Designing a minibinder against a WcbI domain-containing protein

The target was a polysaccharide biosynthesis enzyme WcbI domain-containing protein from Desulfovibrionales, and the sequence used may represent one domain of it.

Target sequence: MGKRLCILHANCQGPPLLDRLMLSPDFSANYECTVFTNYTREPVPESTLARCSLFLYQHLGPGWGPLASESLLRQLPPDAEHLCIPNMFFKGYWPMWSGESGFDYRCTHLEKYLSMGLPPEQTVMLFLRSDVTRHYDLLELVSESIALERERESHTPIPYLEVIKEGYRDQRLFNTVNHPGKELMNHVAKGVMQHLSLALPEETRLEALGEPFPEFEQPINPKIAQHFGWDFATTDTHYQIYGRTMTYARYVANYVLARQSGITDFIGFLQGASSAI

The site was largely helical, with one patch running from P119 to R129 and another from R244 to A276. It combined nonpolar side chains, such as M125, L257 and F269, with the charged E121, R129 and R250. The 75-residue binder laid its first helix across both patches, while its second helix reached P120, E121 and S261.

Starting binder: MFDRFDLDDLSFRELIFYEVDLMQIYLDWIEKYESSSDDDSDDDDDDIEKVLRSIEEEFREIRKAKAKKKSDESS

Backbone model:
């Protein structure tokens, strides 16, 4: 008997979710999954949707036009099964993350210092010494991130926000604002399997997959961590940066020098830094 | 000027990475300077100040080399 078509329409979280779903004996035996990337506006061919037996998707609102979830769902065969899966996001570790295009992981607070036009060493020093609590209500910013996640969670039957709220202070749950760690990815993957009535794999097999995004741990400002009592992010903590490790201070130096040198692809720049010079 | 391995032999990216390494060294020396100033040792301050000025001069040389690389790539 041939496998049925599953479509997974998601952001960067899609492939690690699929890796975990493939550990379910029922999923791997019955489905062949095709992944489409939502943020690149990759088209989902009408002929592929017409053959779909299972449509796993992250919610996309009407501003996405033909790629909006409601639009794609209308193109499915009437007997196709569909499930809205989580799109996990958390900026509580990086409350000044702007989301602006043109430089990966842009920090609004650091950009203020860059706009002063000072030499790079002065920019780095002033930023690292800045008292972020005098400039920002950090608790309000974390609360805003949680409130946004409550809205995002409302689109999926698979809850995840309580795991974030109960755990984010005790251990690092995200590698970047949209790259959840293994605890959250495993939790969500099990939720998907349960909603689809699929057999769960042994917990040891899930744990053996390790981190979904192991290459890059966006560094956390130790002054923010100290303010909240997060012991996993100190001035001495080293973060994984594409095969190298560095402290927050060294990460900030990379950010400032890349920005002032006209680099717009910060992730590509950091990936090059892993090579021997 | 001493002709180290010469900054002109480094690529634009290599110059940025060198500047990052030098930045970390510089910030460590600034911290030493600020701690030494609290202790009022004139000899330590003078030695630290000489190191800081040397690093600042190297920053200027790196930035000149970076500007030259960027200009050459634009032509």
């Amino acid at each position: 008997m041939g496998k049925r078509l599953c479509i997974l329409h998601a952001n960067c979280q899609g492939p690690p979710l699929l890796d975990r779903l493939m550990l379910s004996p029922d999923f791997s035996a019955n489905y062949e999954c095709t992944v489409f990337t939502n943020y690149t506006r990759e088209p989902v061919p009408e002929s592929t949707l017409a053959r779909c037996s299972l449509f796993l998707y992250q919610h996309l609102g009407p501003g996405w036009g033909p790629l909006a979830s409601e639009s794609l769902l209308r193109q499915l065969p009437p007997d196709a099964e569909h499930l809205c899966i989580p799109n996990m996001f958390f900026k509580g570790y990086w409350p000044m993350w702007s989301g602006e295009s043109g430089f990966d992981y842009r920090c609004t607070h650091l950009e203020k210092y860059l706009s002063m036009g000072l030499p790079p060493e002065q920019t780095v020093m002033l930023f690292l010494r800045s008292d972020v609590t005098r400039h920002y209500d950090l608790l309000e910013l974390v609360s805003e991130s949680i409130a946004l996640e409550r809205e995002r969670e409302s689109h999926t039957p698979i809850p995840y926000l309580e795991v974030i709220k109960e755990g984010y202070r005790d251990q690092r749950l995200f590698n970047t604002v949209n790259h959840p760690g293994k605890e959250l990815m495993n939790h969500v993957a099990k939720g998907v399997m349960q909603h689809l009535s699929l057999a769960l794999p042994e917990e040891t097999r899930l744990e053996a997959l390790g981190e979904p995004f192991p290459e890059f741990e966006q560094p956390i400002n130790p002054k923010i961590a100290q303010h909240f009592g997060w012991d996993f992010a100190t001035t001495d903590t080293h973060y994984q940066i594409y095969g190298r490790t560095m402290t927050y201070a060294r990460y900030v130096a990379n950010y400032v020098l890349a920005r002032q040198s006209g680099i717009t692809d910060f992730i590509g720049f950091l990936q090059g830094a892993s090579s021997a010079i | 000027m001493f002709d180290r391995f010469d900054l002109d032999d480094l690529s634009f990216r290599e110059l940025i990475f060198y500047e990052v390494d030098l930045m970390q060294i510089y910030l460590d020396w600034i911290e030493k300077y600020e701690s030494s100033s609290d202790d009022d040792s004139d000899d330590d301050d003078d030695d630290i100040e000489k190191v800081l000025r040397s690093i600042e001069e190297e920053f200027r040389e790196i930035r000149k080399a970076k500007a030259k690389k960027k200009s050459d790539e634009s032509s």

All structures and outcomes were computed, and none was checked by experiment. Each variant was made from the baseline, the best design up to that point, and compared with it. Edits always refer to binder residues.

Variant 1. The V20F form of the binder was predicted to grip the target far less tightly. In the baseline, V20 of the first helix nestled against target residues R250, A253, N254 and L257. With phenylalanine there, no reliable bound arrangement emerged, so no new contacts could be assigned. The ring was probably difficult to accommodate where a compact valine had sat.

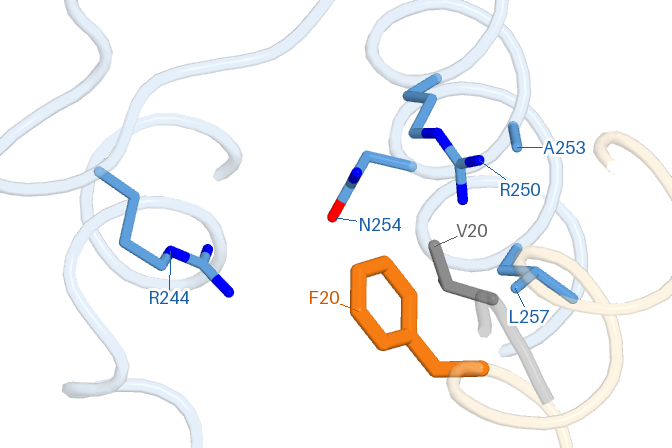
V20F beside target R244, R250, A253, N254 and L257, with the old side chain gray, the new one orange and target residues blue. Each close-up shows one of several predicted models, with close polar atoms joined by dashes; the discussion ignores those that don't recur across predictions.

Variant 2. For F17H+Y26W, the predicted interface was better than the baseline's. Both positions lay in the first helix. F17 had covered target F269, G272 and A273, whereas the smaller, more polar histidine retained only F269. At position 26, tryptophan kept tyrosine's contact with target E121 and extended to M125, while binder M23 picked up target V124. The broad indole ring may have covered this partly nonpolar patch more fully, although neither edit was tested alone. Both were carried into the new baseline.

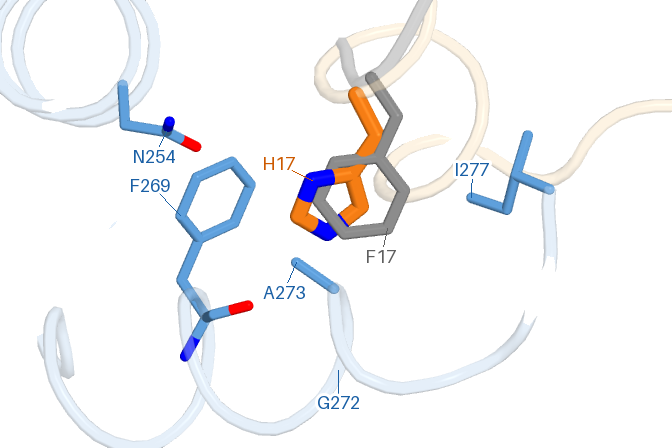
F17H with target N254, F269, G272, A273 and I277.

Variant 3. With R13W+V20S in place, the binder was expected to underperform the baseline. R13, in the first helix, had rested on target F269 and donated a hydrogen bond to the backbone of G268. Tryptophan lay against I263, G268 and F269 but lacked that bond. Serine at position 20 kept target A253 and N254 while losing R250 and L257. Binder H17 and Q24 gained hydrogen bonds to the target backbone, but K66 lost its bond to target S261. Either edit could have caused the decline, and both were dropped.

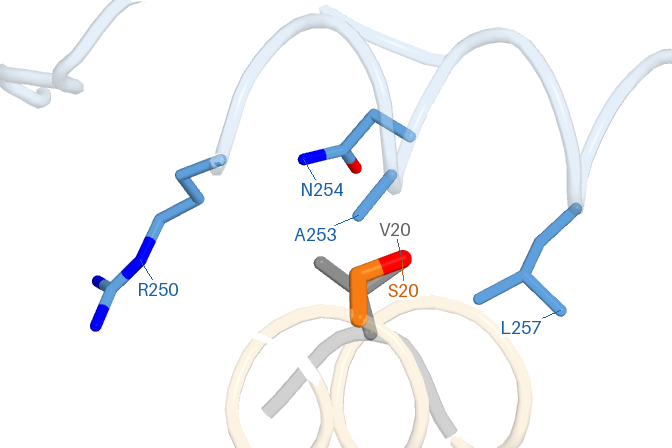
V20S with target R250, A253, N254 and L257.

Variant 4. The change was V20T+E34P, and its predicted effect was a much looser hold on the target. Threonine resembles valine in shape but replaces a methyl group with a hydroxyl, and it retained only target N254. Proline removed the salt bridge between binder E34 and target R129 and made no lasting contact itself. Because it lacks a backbone amide hydrogen, it may also have distorted the first helix. These possible costs could not be separated, and the baseline stood.

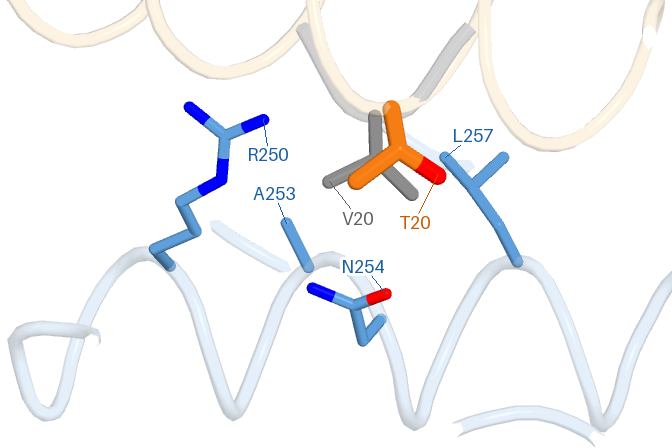
V20T with target R250, A253, N254 and L257.

Variant 5. The R13K+V20A form was modelled as gripping the target less tightly. Lysine preserved the positive charge and touched target I263 and F269, but the hydrogen bond to G268 disappeared. Alanine, like serine, reached A253 and N254 but not R250 or L257, suggesting that a short side chain left the space underfilled. A new salt bridge from binder D21 to target R244 evidently did not compensate. Neither edit was kept, and their individual effects remained unknown.

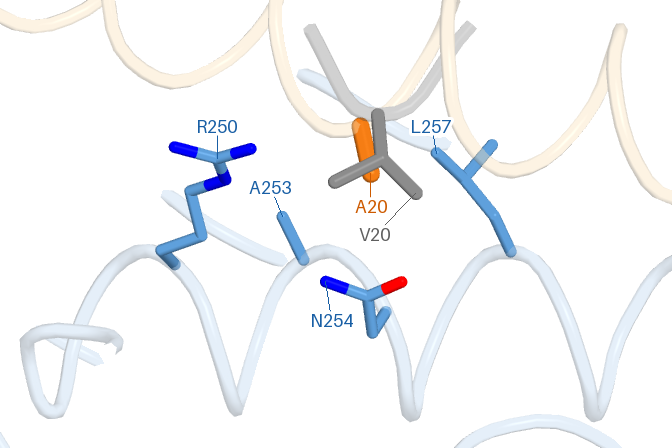
V20A with target R250, A253, N254 and L257.

Variant 6. For F12I, the computed interface was poorer than the baseline's. F12, near the start of the first helix, had leaned on target S261, whereas isoleucine found no consistent partner. Binder I16 also lost target I263, and K66 lost its hydrogen bond to S261. Since both side chains are hydrophobic, the ring's reach and shape probably mattered at this edge of the site. Phenylalanine was retained.

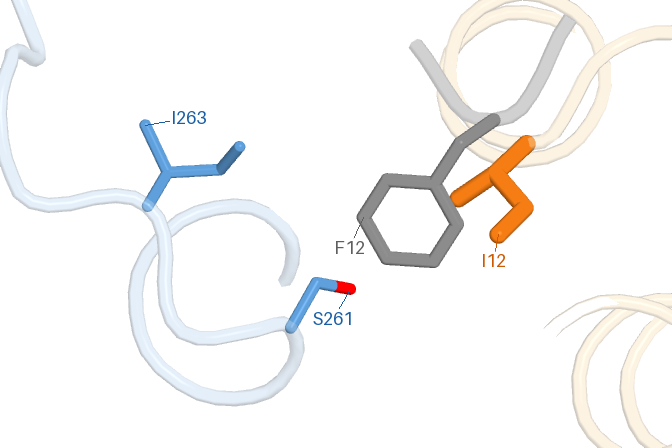
F12I with target S261 and I263.

Variant 7. With V20Y+L27W in place, the binder was predicted to fall short of the baseline. Tyrosine touched target R250 and A253 but gave up N254 and L257. L27, in the first helix, had sat against target V124, M125 and L128; tryptophan lost L128 and added a hydrogen bond to the backbone of E121. The binder shifted on the target, and its I16 and H17 lost contacts. The move may have made room for the larger rings, though it could not be pinned on either edit. The pair was discarded.

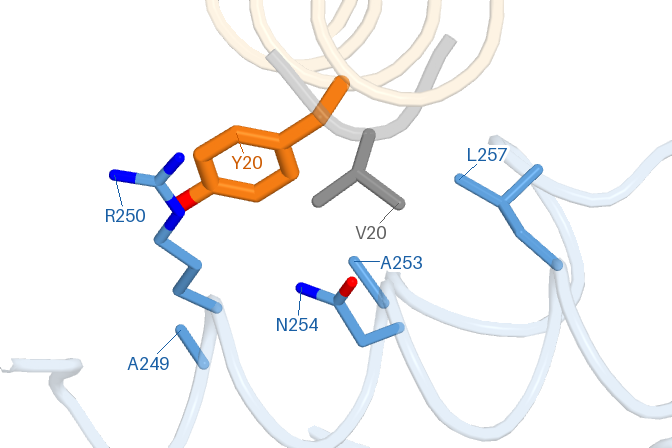
V20Y with target A249, R250, A253, N254 and L257.

Variant 8. The edit was L27D, and the modelled hold on the target became far looser. Aspartate kept none of leucine's contacts with target V124, M125 and L128. Along the same helix, binder V20, M23 and W26 lost target R250, A253 and M125, respectively. A short, charged side chain is costly to bury against nonpolar groups, which probably explained the decline. Leucine stayed.

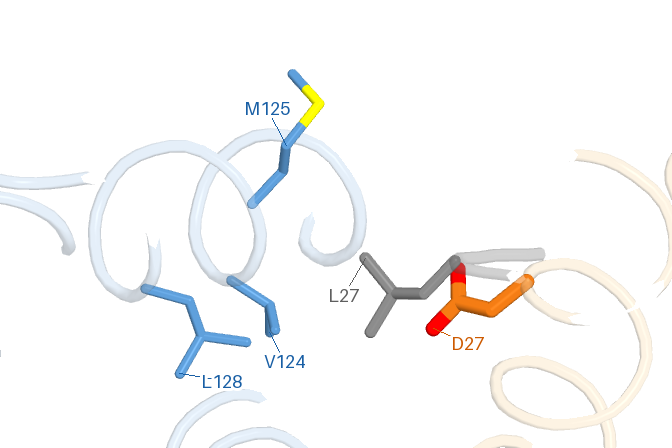
L27D with target V124, M125 and L128.

Variant 9. The V20W form was expected to grip the target much less tightly. As with phenylalanine, valine's fit against target R250, A253, N254 and L257 gave way to a complex with no trustworthy placement of the binder. Together with the shift in the tyrosine-containing variant, this suggested that the original arrangement had little room for a ring at position 20. The baseline was unchanged.

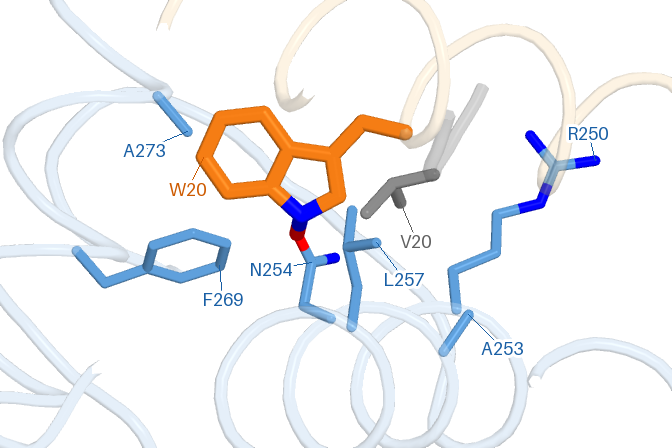
V20W with target R250, A253, N254, L257, F269 and A273.

Variant 10. For Q24M, the predicted interface improved on the baseline's. Glutamine, in the first helix, had both touched and hydrogen-bonded to target R250. Methionine gave up the bond but lay against R250 and A249. A flexible, nonpolar chain plausibly suited the alanine methyl group and the hydrocarbon portion of arginine. Elsewhere, binder R13 and K70 gained hydrogen bonds to the backbones of target F269 and S261, and R13 reached G272, while I16 and H17 lost some packing. The benefit may therefore not have been purely local. Q24M joined the baseline.

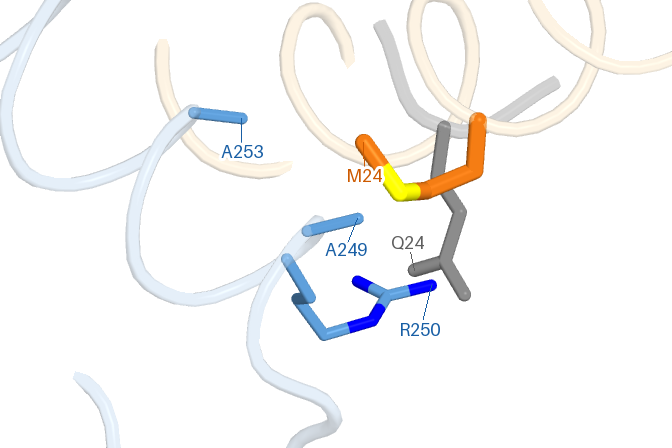
Q24M with target A249, R250 and A253.

Variant 11. With S37K in place, the binder roughly matched the baseline in predicted binding. Neither serine nor lysine at this first-helix position engaged the target, so the added charge apparently had no partner there. Binder R13 lost its contact with target G272 without evident cost. The edit was not adopted.

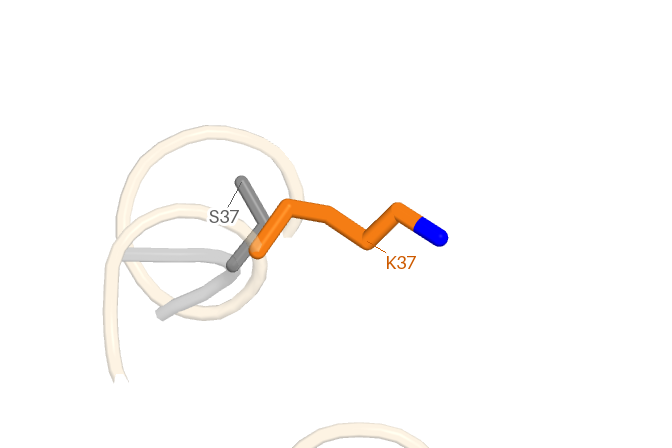
S37K, with no target residue near enough to draw.

Variant 12. The change was S75Q, and the computed hold was neither appreciably tighter nor looser. This was the binder's last residue, in a loop, and it made no persistent target contact in either form. Binder R13 again lost target G272, suggesting that this contact was marginal. Serine was kept.

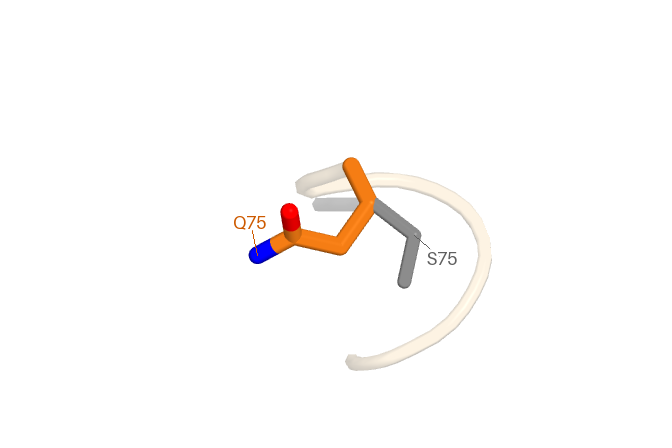
S75Q, with no target residue near enough to draw.

Variant 13. The S36A+D72E form was predicted to grip the target about as tightly as the baseline. Position 36 in the first helix and position 72 in the second stayed clear of the target before and after. Alanine and glutamate generally favor helices more than serine and aspartate do, but no interface benefit appeared, and neither edit was carried forward.

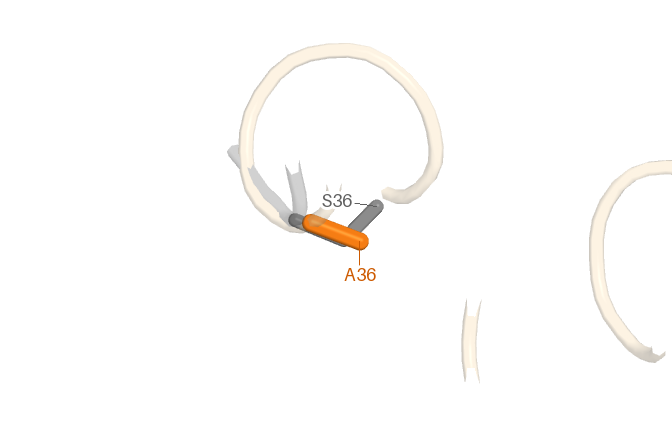
S36A, with no target residue near enough to draw.

Variant 14. For R4G+M23L, the modelled interface was about equal to the baseline's. Position 4, in a loop, had no stable target contact as arginine or glycine. In the first helix, leucine kept methionine's contacts with target P120 and E121 and exchanged L257 for V124 and A253. Binder I16 and H17 regained packing, while R13 lost its hydrogen bond to target F269. One hydrophobic side chain seemed able to stand in for the other, and the baseline was retained.

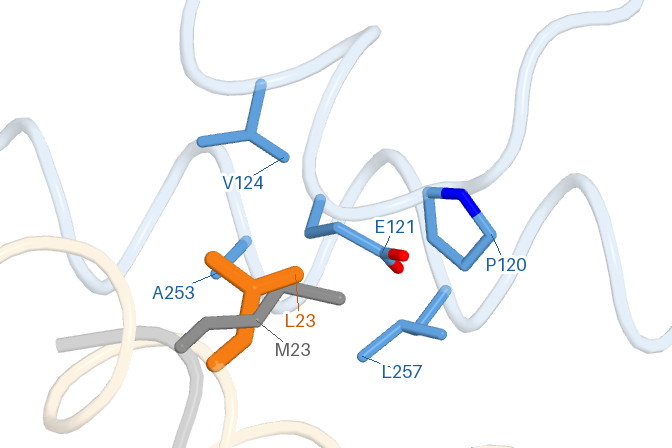
M23L with target P120, E121, V124, A253 and L257.

The best design was variant 10, which carried F17H+Y26W+Q24M. It was predicted to bind far better than the starting design, and its interface was modelled with confidence.

Final binder: MFDRFDLDDLSFRELIHYEVDLMMIWLDWIEKYESSSDDDSDDDDDDIEKVLRSIEEEFREIRKAKAKKKSDESS

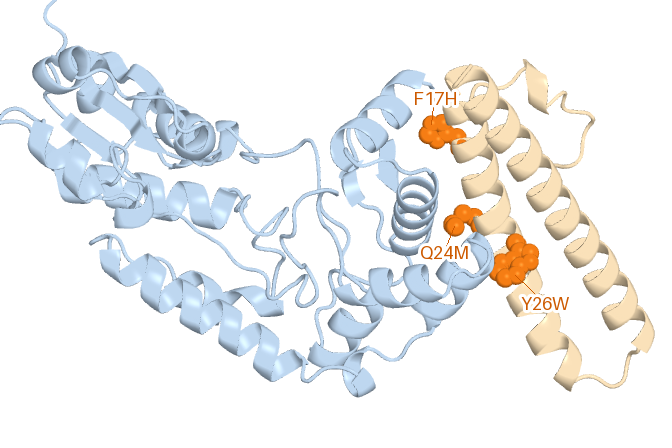
The final complex, with the target pale blue, the binder pale orange and side chains that differ from the start as orange spheres.

The predictions favored a helix presenting well-fitted nonpolar side chains to this target. On the binder, these were a compact valine at position 20 against target R250, A253 and N254, methionine at 24 against A249 and R250, leucine at 27 against M125, and phenylalanine at 12 against S261. Position 23 appeared to accept methionine or leucine beside target P120 and E121. Histidine at 17 and tryptophan at 26 were favored as a pair. Around this core, the final model retained salt bridges from binder D21, E34 and R63 to target R250, R129 and E121, respectively, and hydrogen bonds from binder R13 and K70 to the target backbone, though none was tested in isolation.

The predictions argued most clearly against phenylalanine or tryptophan at position 20, aspartate at 27 and isoleucine at 12. Other replacements of V20, replacements of R13, tryptophan at 27 and proline at 34 were disfavored only in combinations, while edits away from the interface offered no predicted gain.